The target is a helical sequence from a Paenibacillus protein annotated as a nucleoside-diphosphate sugar epimerase, possibly just one domain of it. Its site is a long helical face, rich in alanine, leucine and valine and bordered by polar and charged residues.

Target sequence: MEREKDALVRHISRSHLELAKILHYKSEVAAHMAGLIGQIPDKNPAFADNETLLSQSVNVTRNVTSYLSSLADLEEALATNLGLVVKELESGEGDE

The starting design, a 64-residue minibinder with two helices: MKELARLLEEPKDEFEEVANELAEIVDENEGEGLSAEDLEEVADILRTLSAKARTFARQADALA

All structures and binding effects here were calculated, and only experiments could confirm them. Each binder mutant was compared with the parent, meaning the best design up to that point.

## S50H/R54Y

Predicted affinity decreased sharply with S50H/R54Y. In the parent, Ser50 hydrogen-bonded to the backbone of target Ala72, and Arg54 formed salt bridges with target Asp73 and Glu76. The mutant could not be placed reliably, so lost charge pairing and crowding by the rings were only plausible explanations.

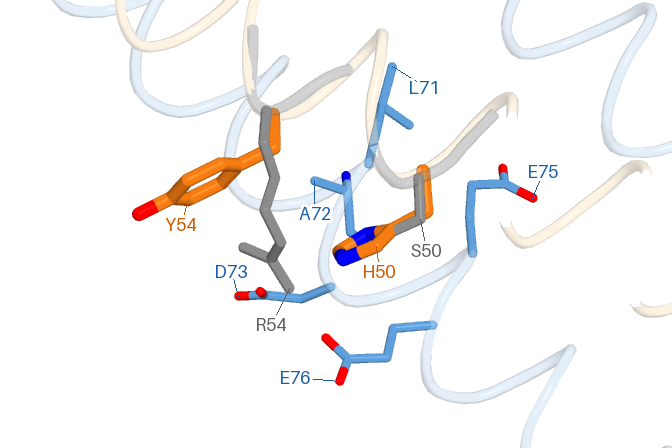
S50H/R54Y overlaid on the parent's pose, with old side chains in gray, new ones in orange, and target residues including Ala72, Asp73 and Glu76 in blue. Only one of the repeated predictions is pictured each time, with dashes for its possible hydrogen bonds; the discussion ignores those that don't recur across predictions.

## M1Y/R47I

The modelled interface deteriorated badly with M1Y/R47I. Binder Met1 had rested against target Ala30, Met33, Ala34 and Ser57, and binder Arg47 against target Ala79. Stiffer replacements may have fitted poorly, but there was no dependable pose to check.

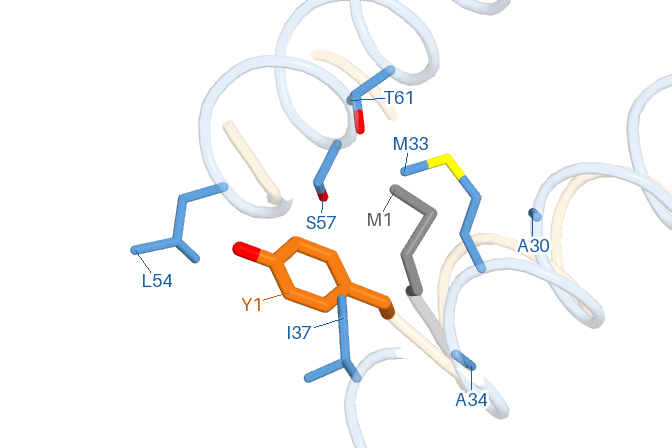
M1Y overlaid on the parent's pose, near target Ala30, Met33, Ala34 and Ser57.

## A60N

On its own, A60N decreased predicted affinity. The binder's Ala60 had sat against target Thr65, where a larger, polar amide was perhaps hard to accommodate. The mutant's placement was uncertain.

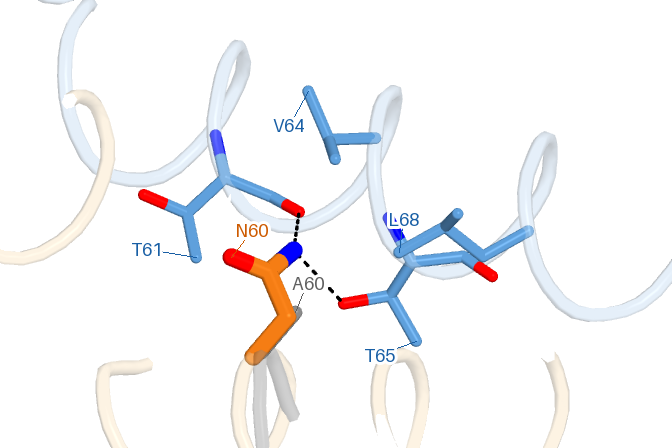
A60N beside target Thr61, Val64, Thr65 and Leu68.

## R47Q/A57I

With R47Q/A57I, the modelled interface deteriorated. The parent's Arg47 touched target Ala79, while its Ala57 lay against target Leu68 and Ser69. Either the shorter glutamine or the bulkier isoleucine could have been responsible, and no trustworthy pose emerged.

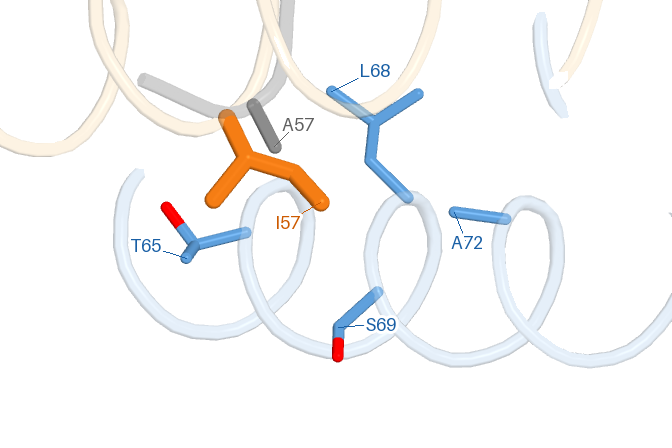
A57I near target Thr65, Leu68, Ser69 and Ala72.

## L8F/A60Y

L8F/A60Y lowered predicted affinity. Binder Leu8 had nestled among target Lys26, Ser27 and Val64, and binder Ala60 against target Thr65. The new contacts were unresolved, though the result fitted the suggestion from A60N that position 60 had little spare room.

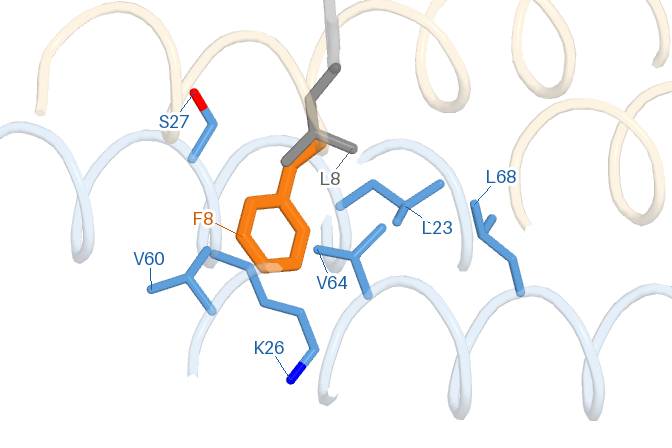
L8F among target Leu23, Lys26, Ser27 and Val64.

## L34I

Predicted affinity was essentially unchanged by L34I, so the parent stayed. This binder loop residue kept its packing against target Asp6 and Val9 and its backbone hydrogen bond to target Lys5. An added backbone bond to target Asp6 brought no evident benefit.

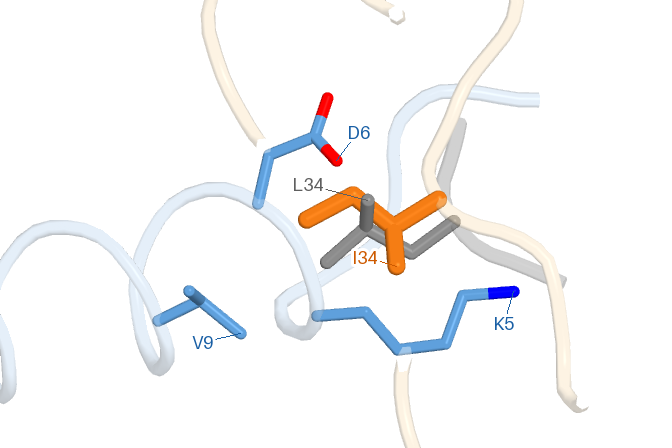
L34I beside target Lys5, Asp6 and Val9.

## K12L/E40F

A large decrease in predicted affinity followed K12L/E40F. Binder Lys12 had lain along target Ala20 and His24, and binder Glu40 had touched target Val86, close to target Glu90. Any relief from removing that like-charge pairing was apparently outweighed, for reasons the uncertain pose left open.

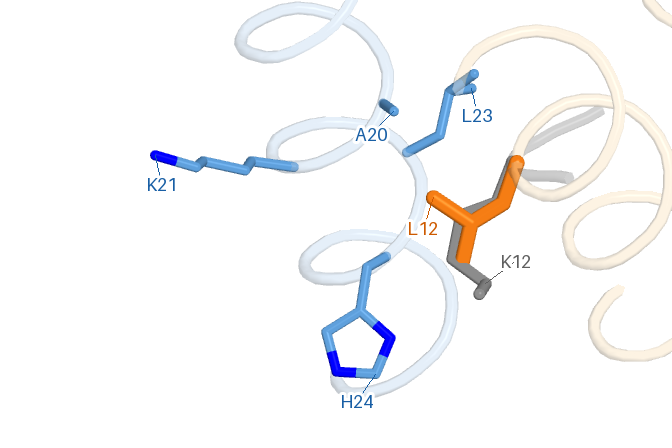
K12L overlaid on the parent's pose, near target Ala20, Lys21, Leu23 and His24.

## L34V/A53I

The modelled interface improved with L34V/A53I, and this mutant became the parent. Where binder Ala53 had reached only target Ala72, isoleucine also met target Leu68 and Leu71. Binder Val34 packed against target Lys5 and Asp6, leaving Val9, and its backbone hydrogen bond moved from Lys5 to Asp6. Binder Phe56 and Ala57 lost packing against target Leu68 and Ser69, respectively. Fuller coverage of the leucine patch was a plausible source of the gain, although neither edit was tested alone.

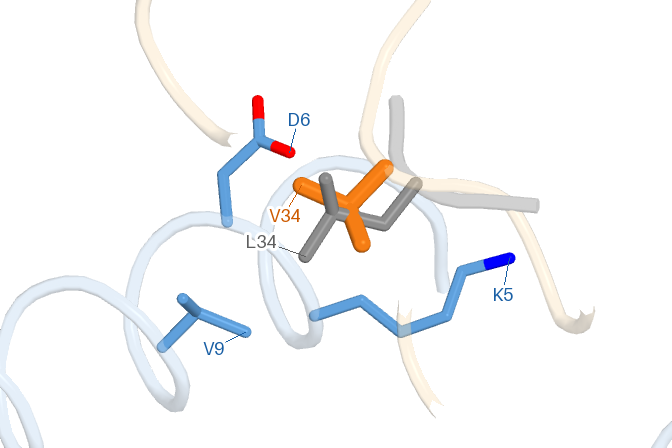
L34V with target Lys5, Asp6 and Val9.

## D61E

D61E left predicted affinity about level and was not kept. The longer acid preserved the packing and backbone hydrogen bond to target Thr65. Elsewhere, binder Val26 gained packing and binder Asp27 a salt bridge with target Arg10, to no net advantage.

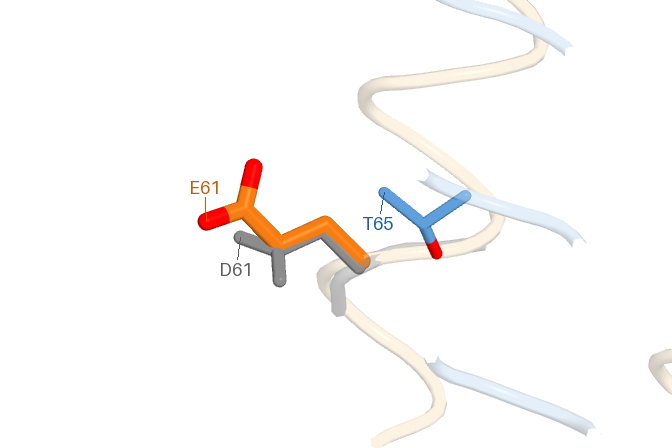
D61E next to target Thr65.

## P11V

Predicted affinity increased with P11V, which was carried forward. Binder Pro11 had touched target Leu68, whereas valine spanned both Leu68 and Leu23. Replacing proline also restored a backbone NH within the first helix, which may have helped it settle against the target. Consistent with that, binder Glu9 gained a hydrogen bond to target His24 and packing against Ser27, while binder Val26 met target Arg10.

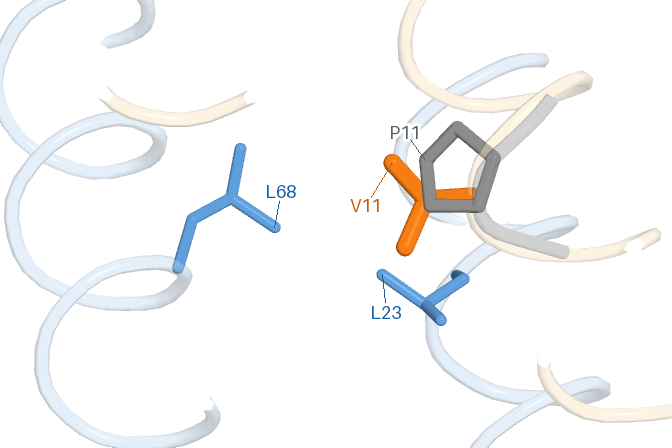
P11V with target Leu23 and Leu68.

## F15W/L22F

F15W/L22F made the modelled interface deteriorate severely. Binder Trp15 retained phenylalanine's contacts with target His16, Leu19, Ala20, Leu23 and Leu71, adding Glu75 and a hydrogen bond to the His16 backbone. Binder Phe22 stayed on target Ile12 and Ser13 but traded Val9 for His16, which binder Val18 no longer touched. The added contacts did not explain the loss, though two enlarged side chains may have crowded that histidine.

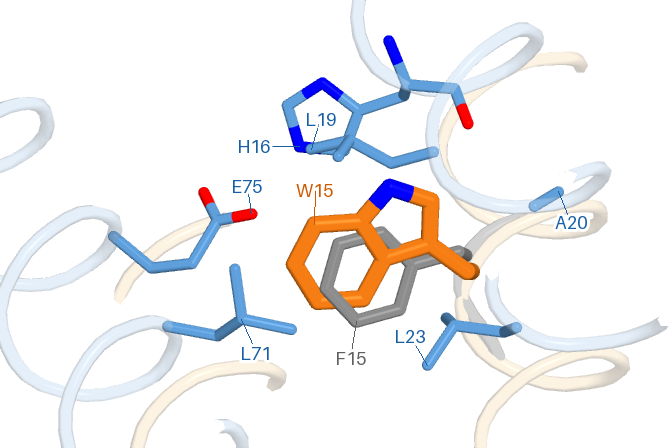
F15W among target His16, Leu19, Ala20, Leu23, Leu71 and Glu75.

## M1I/A57V

For M1I/A57V, predicted affinity decreased steeply. The parent's Met1 lay on the patch around target Met33, and its Ala57 on target Leu68. No reliable pose remained. Both replacements branch close to the backbone, which can be awkward in tight packing, but their effects could not be separated.

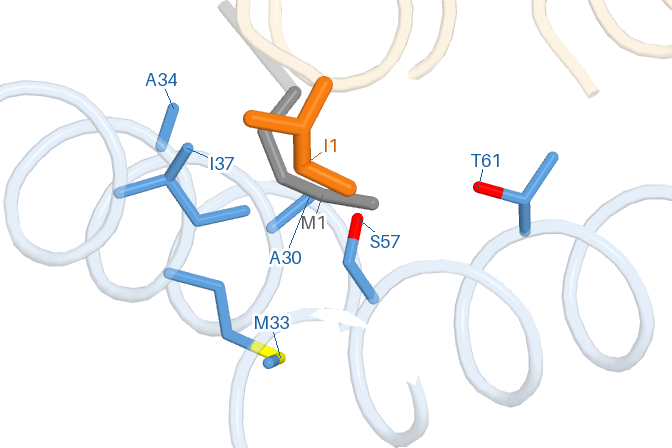
M1I near target Ala30, Met33, Ala34 and Ser57.

## L8V/E9Q

The modelled interface deteriorated under L8V/E9Q. Shortening binder Leu8 exchanged target Val64 for Leu23. Binder Gln9 kept a hydrogen bond to target Ser27 but lost the one to His24, and binder Ala60 came away from target Thr65. These losses may have outweighed removing a negative charge near target Glu28.

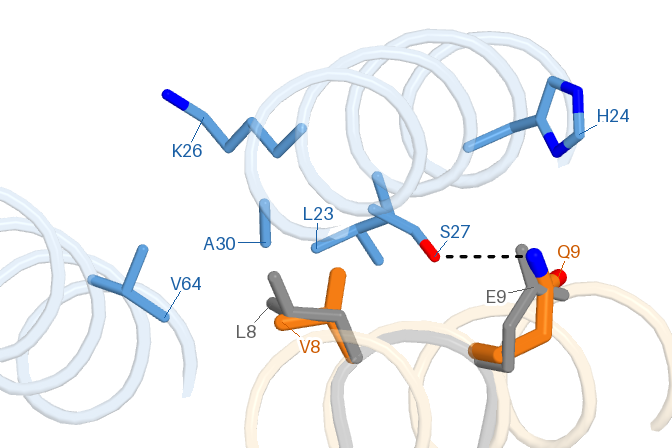
L8V/E9Q with target Leu23, His24, Ser27 and Val64.

## V42L/R54Y

V42L/R54Y decreased predicted affinity. Binder Leu42 touched target Val9 and Leu82, just as valine had. Binder Tyr54 stayed on target Ala72 but offered only a hydrogen bond to Asp73 in place of salt bridges to Asp73 and Glu76. A neutral ring probably suited that acidic patch less well, although R54Y was never tested alone.

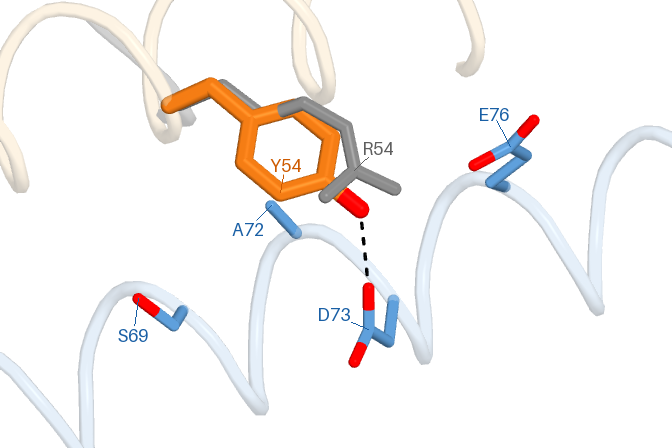
R54Y beside target Ser69, Ala72, Asp73 and Glu76.

## L4M/E9P

Predicted affinity went down with L4M/E9P. Binder Met4 retained leucine's contacts with target Ala30, Thr61 and Val64, while binder Pro9 gave up the hydrogen bonds to target His24 and Ser27. Binder Ala5 also lost its backbone bond to that serine, suggesting that proline disturbed the helix.

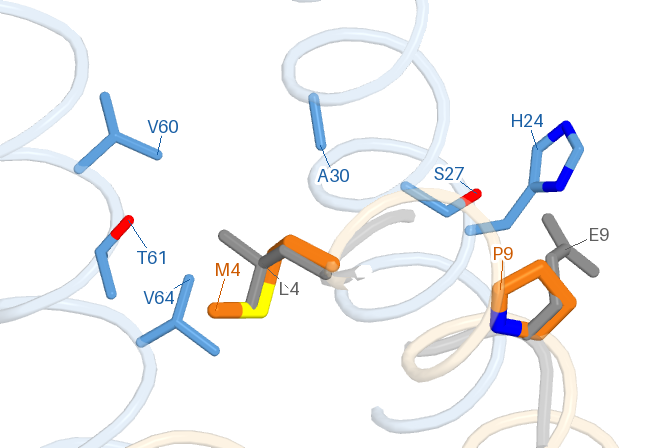
L4M/E9P near target His24, Ser27, Ala30, Thr61 and Val64.

## M1S/A5Q

M1S/A5Q improved the modelled interface, and both edits were retained. Binder Ser1 only grazed target Ala30 and Ala34, surrendering methionine's packing. Binder Gln5 lay against target Ser27 and Ala31, without alanine's Ala30 contact or backbone bond to Ser27. The contacts did not account for the gain; polar side chains may simply have suited this end of the binder.

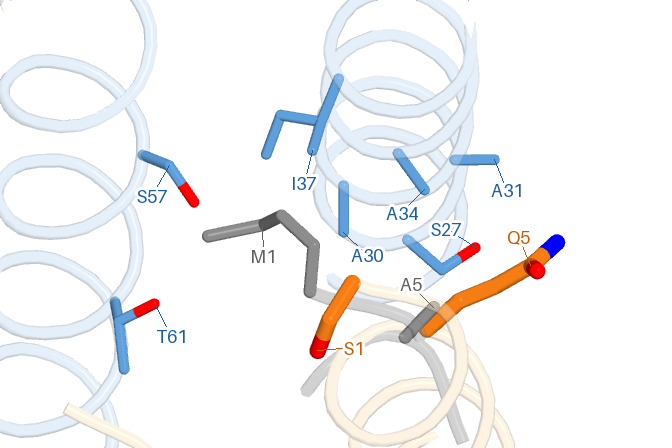
M1S/A5Q with target Ser27, Ala30, Ala31 and Ala34.

## K2M/F56W

An increase in predicted affinity made K2M/F56W the new parent. Binder Met2 settled against target Ala34, which lysine had only brushed, a reasonable match of nonpolar groups. Binder Trp56 remained as marginal to target Leu68 as phenylalanine had been, but could have contributed indirectly.

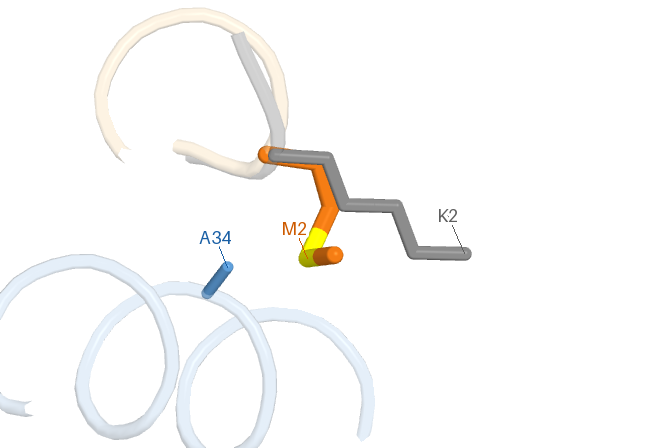
K2M next to target Ala34.

## K12V/L46S

Predicted affinity held roughly steady with K12V/L46S, which was not adopted. Binder Val12 kept target His24 and swapped Ala20 for Leu23. Binder Ser46 kept target Leu78, added Ala79 and hydrogen-bonded to Glu75. Perhaps offsetting this, binder Glu16 and Ser50 lost packing against target Ala20 and Ala72, respectively.

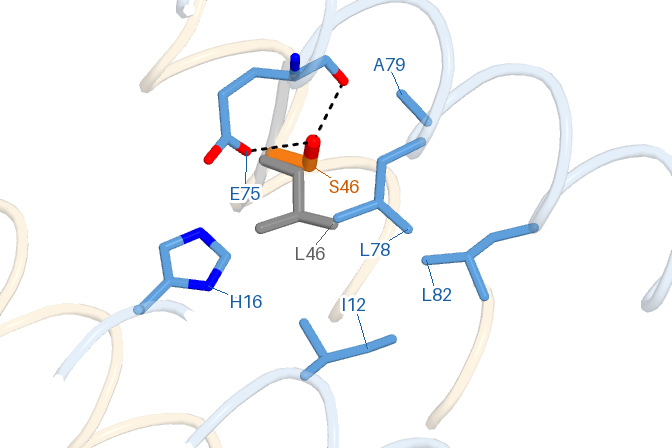
L46S near target Glu75, Leu78 and Ala79.

## K12S/A19L

With K12S/A19L, the modelled interface deteriorated greatly. Binder Ala19 had fitted against target Ser13 and Leu17, with a backbone hydrogen bond to that serine. Leucine may have forced the helices apart, while binder Ser12 may have fallen short of target Ala20 and His24. The pose was too uncertain to confirm either idea.

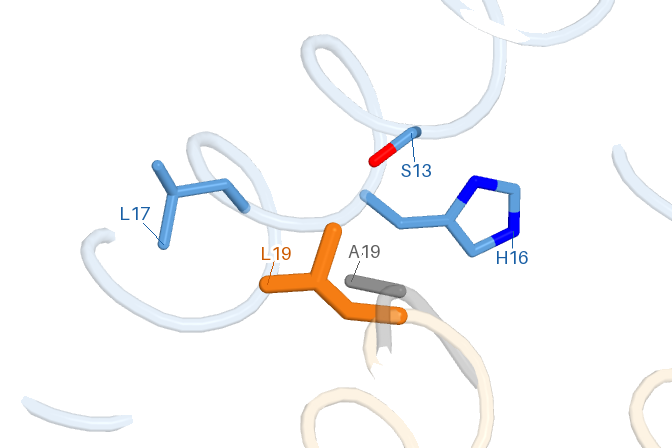
A19L beside target Ser13, His16 and Leu17.

## The resulting design and what the predictions favored

The best design overall: SMELQRLLEEVKDEFEEVANELAEIVDENEGEGVSAEDLEEVADILRTLSAKIRTWARQADALA

It carried M1S/K2M/A5Q/P11V/L34V/A53I/F56W, and its confidently modelled interface was greatly improved over the start.

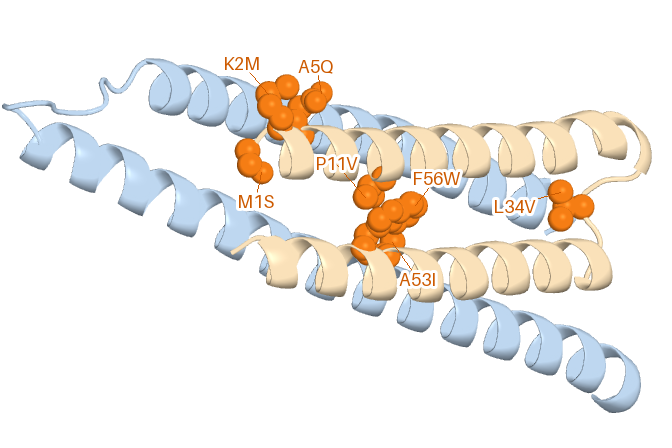
The final complex, with the target in pale blue, the binder in pale orange and side chains changed from the start as orange spheres.

The predictions favored a long nonpolar binder face: Leu4, Leu8, Val11, Phe15, Leu22 and Val26 on the first helix, and Leu39, Val42 and Ile53 on the second. Medium-sized aliphatic side chains at binder positions 11 and 53 suited the patch formed by target Leu23, Leu68 and Leu71, though only P11V was isolated as a gain. Binder Ser1 with Gln5, and Met2 with Trp56, were favored as pairs, while positions 34 and 61 accepted conservative changes.

At the edges, the favored designs kept binder Glu9 bonded to target His24 and Ser27, binder Ser50 against the target Ala72 backbone, and binder Arg54 paired with target Asp73 and Glu76. Mostly on the evidence of paired edits, the predictions argued against removing those polar links, placing proline at binder position 9, enlarging binder Phe15 and Leu22 together, or adding bulk to the binder's alanines at 19, 57 and 60.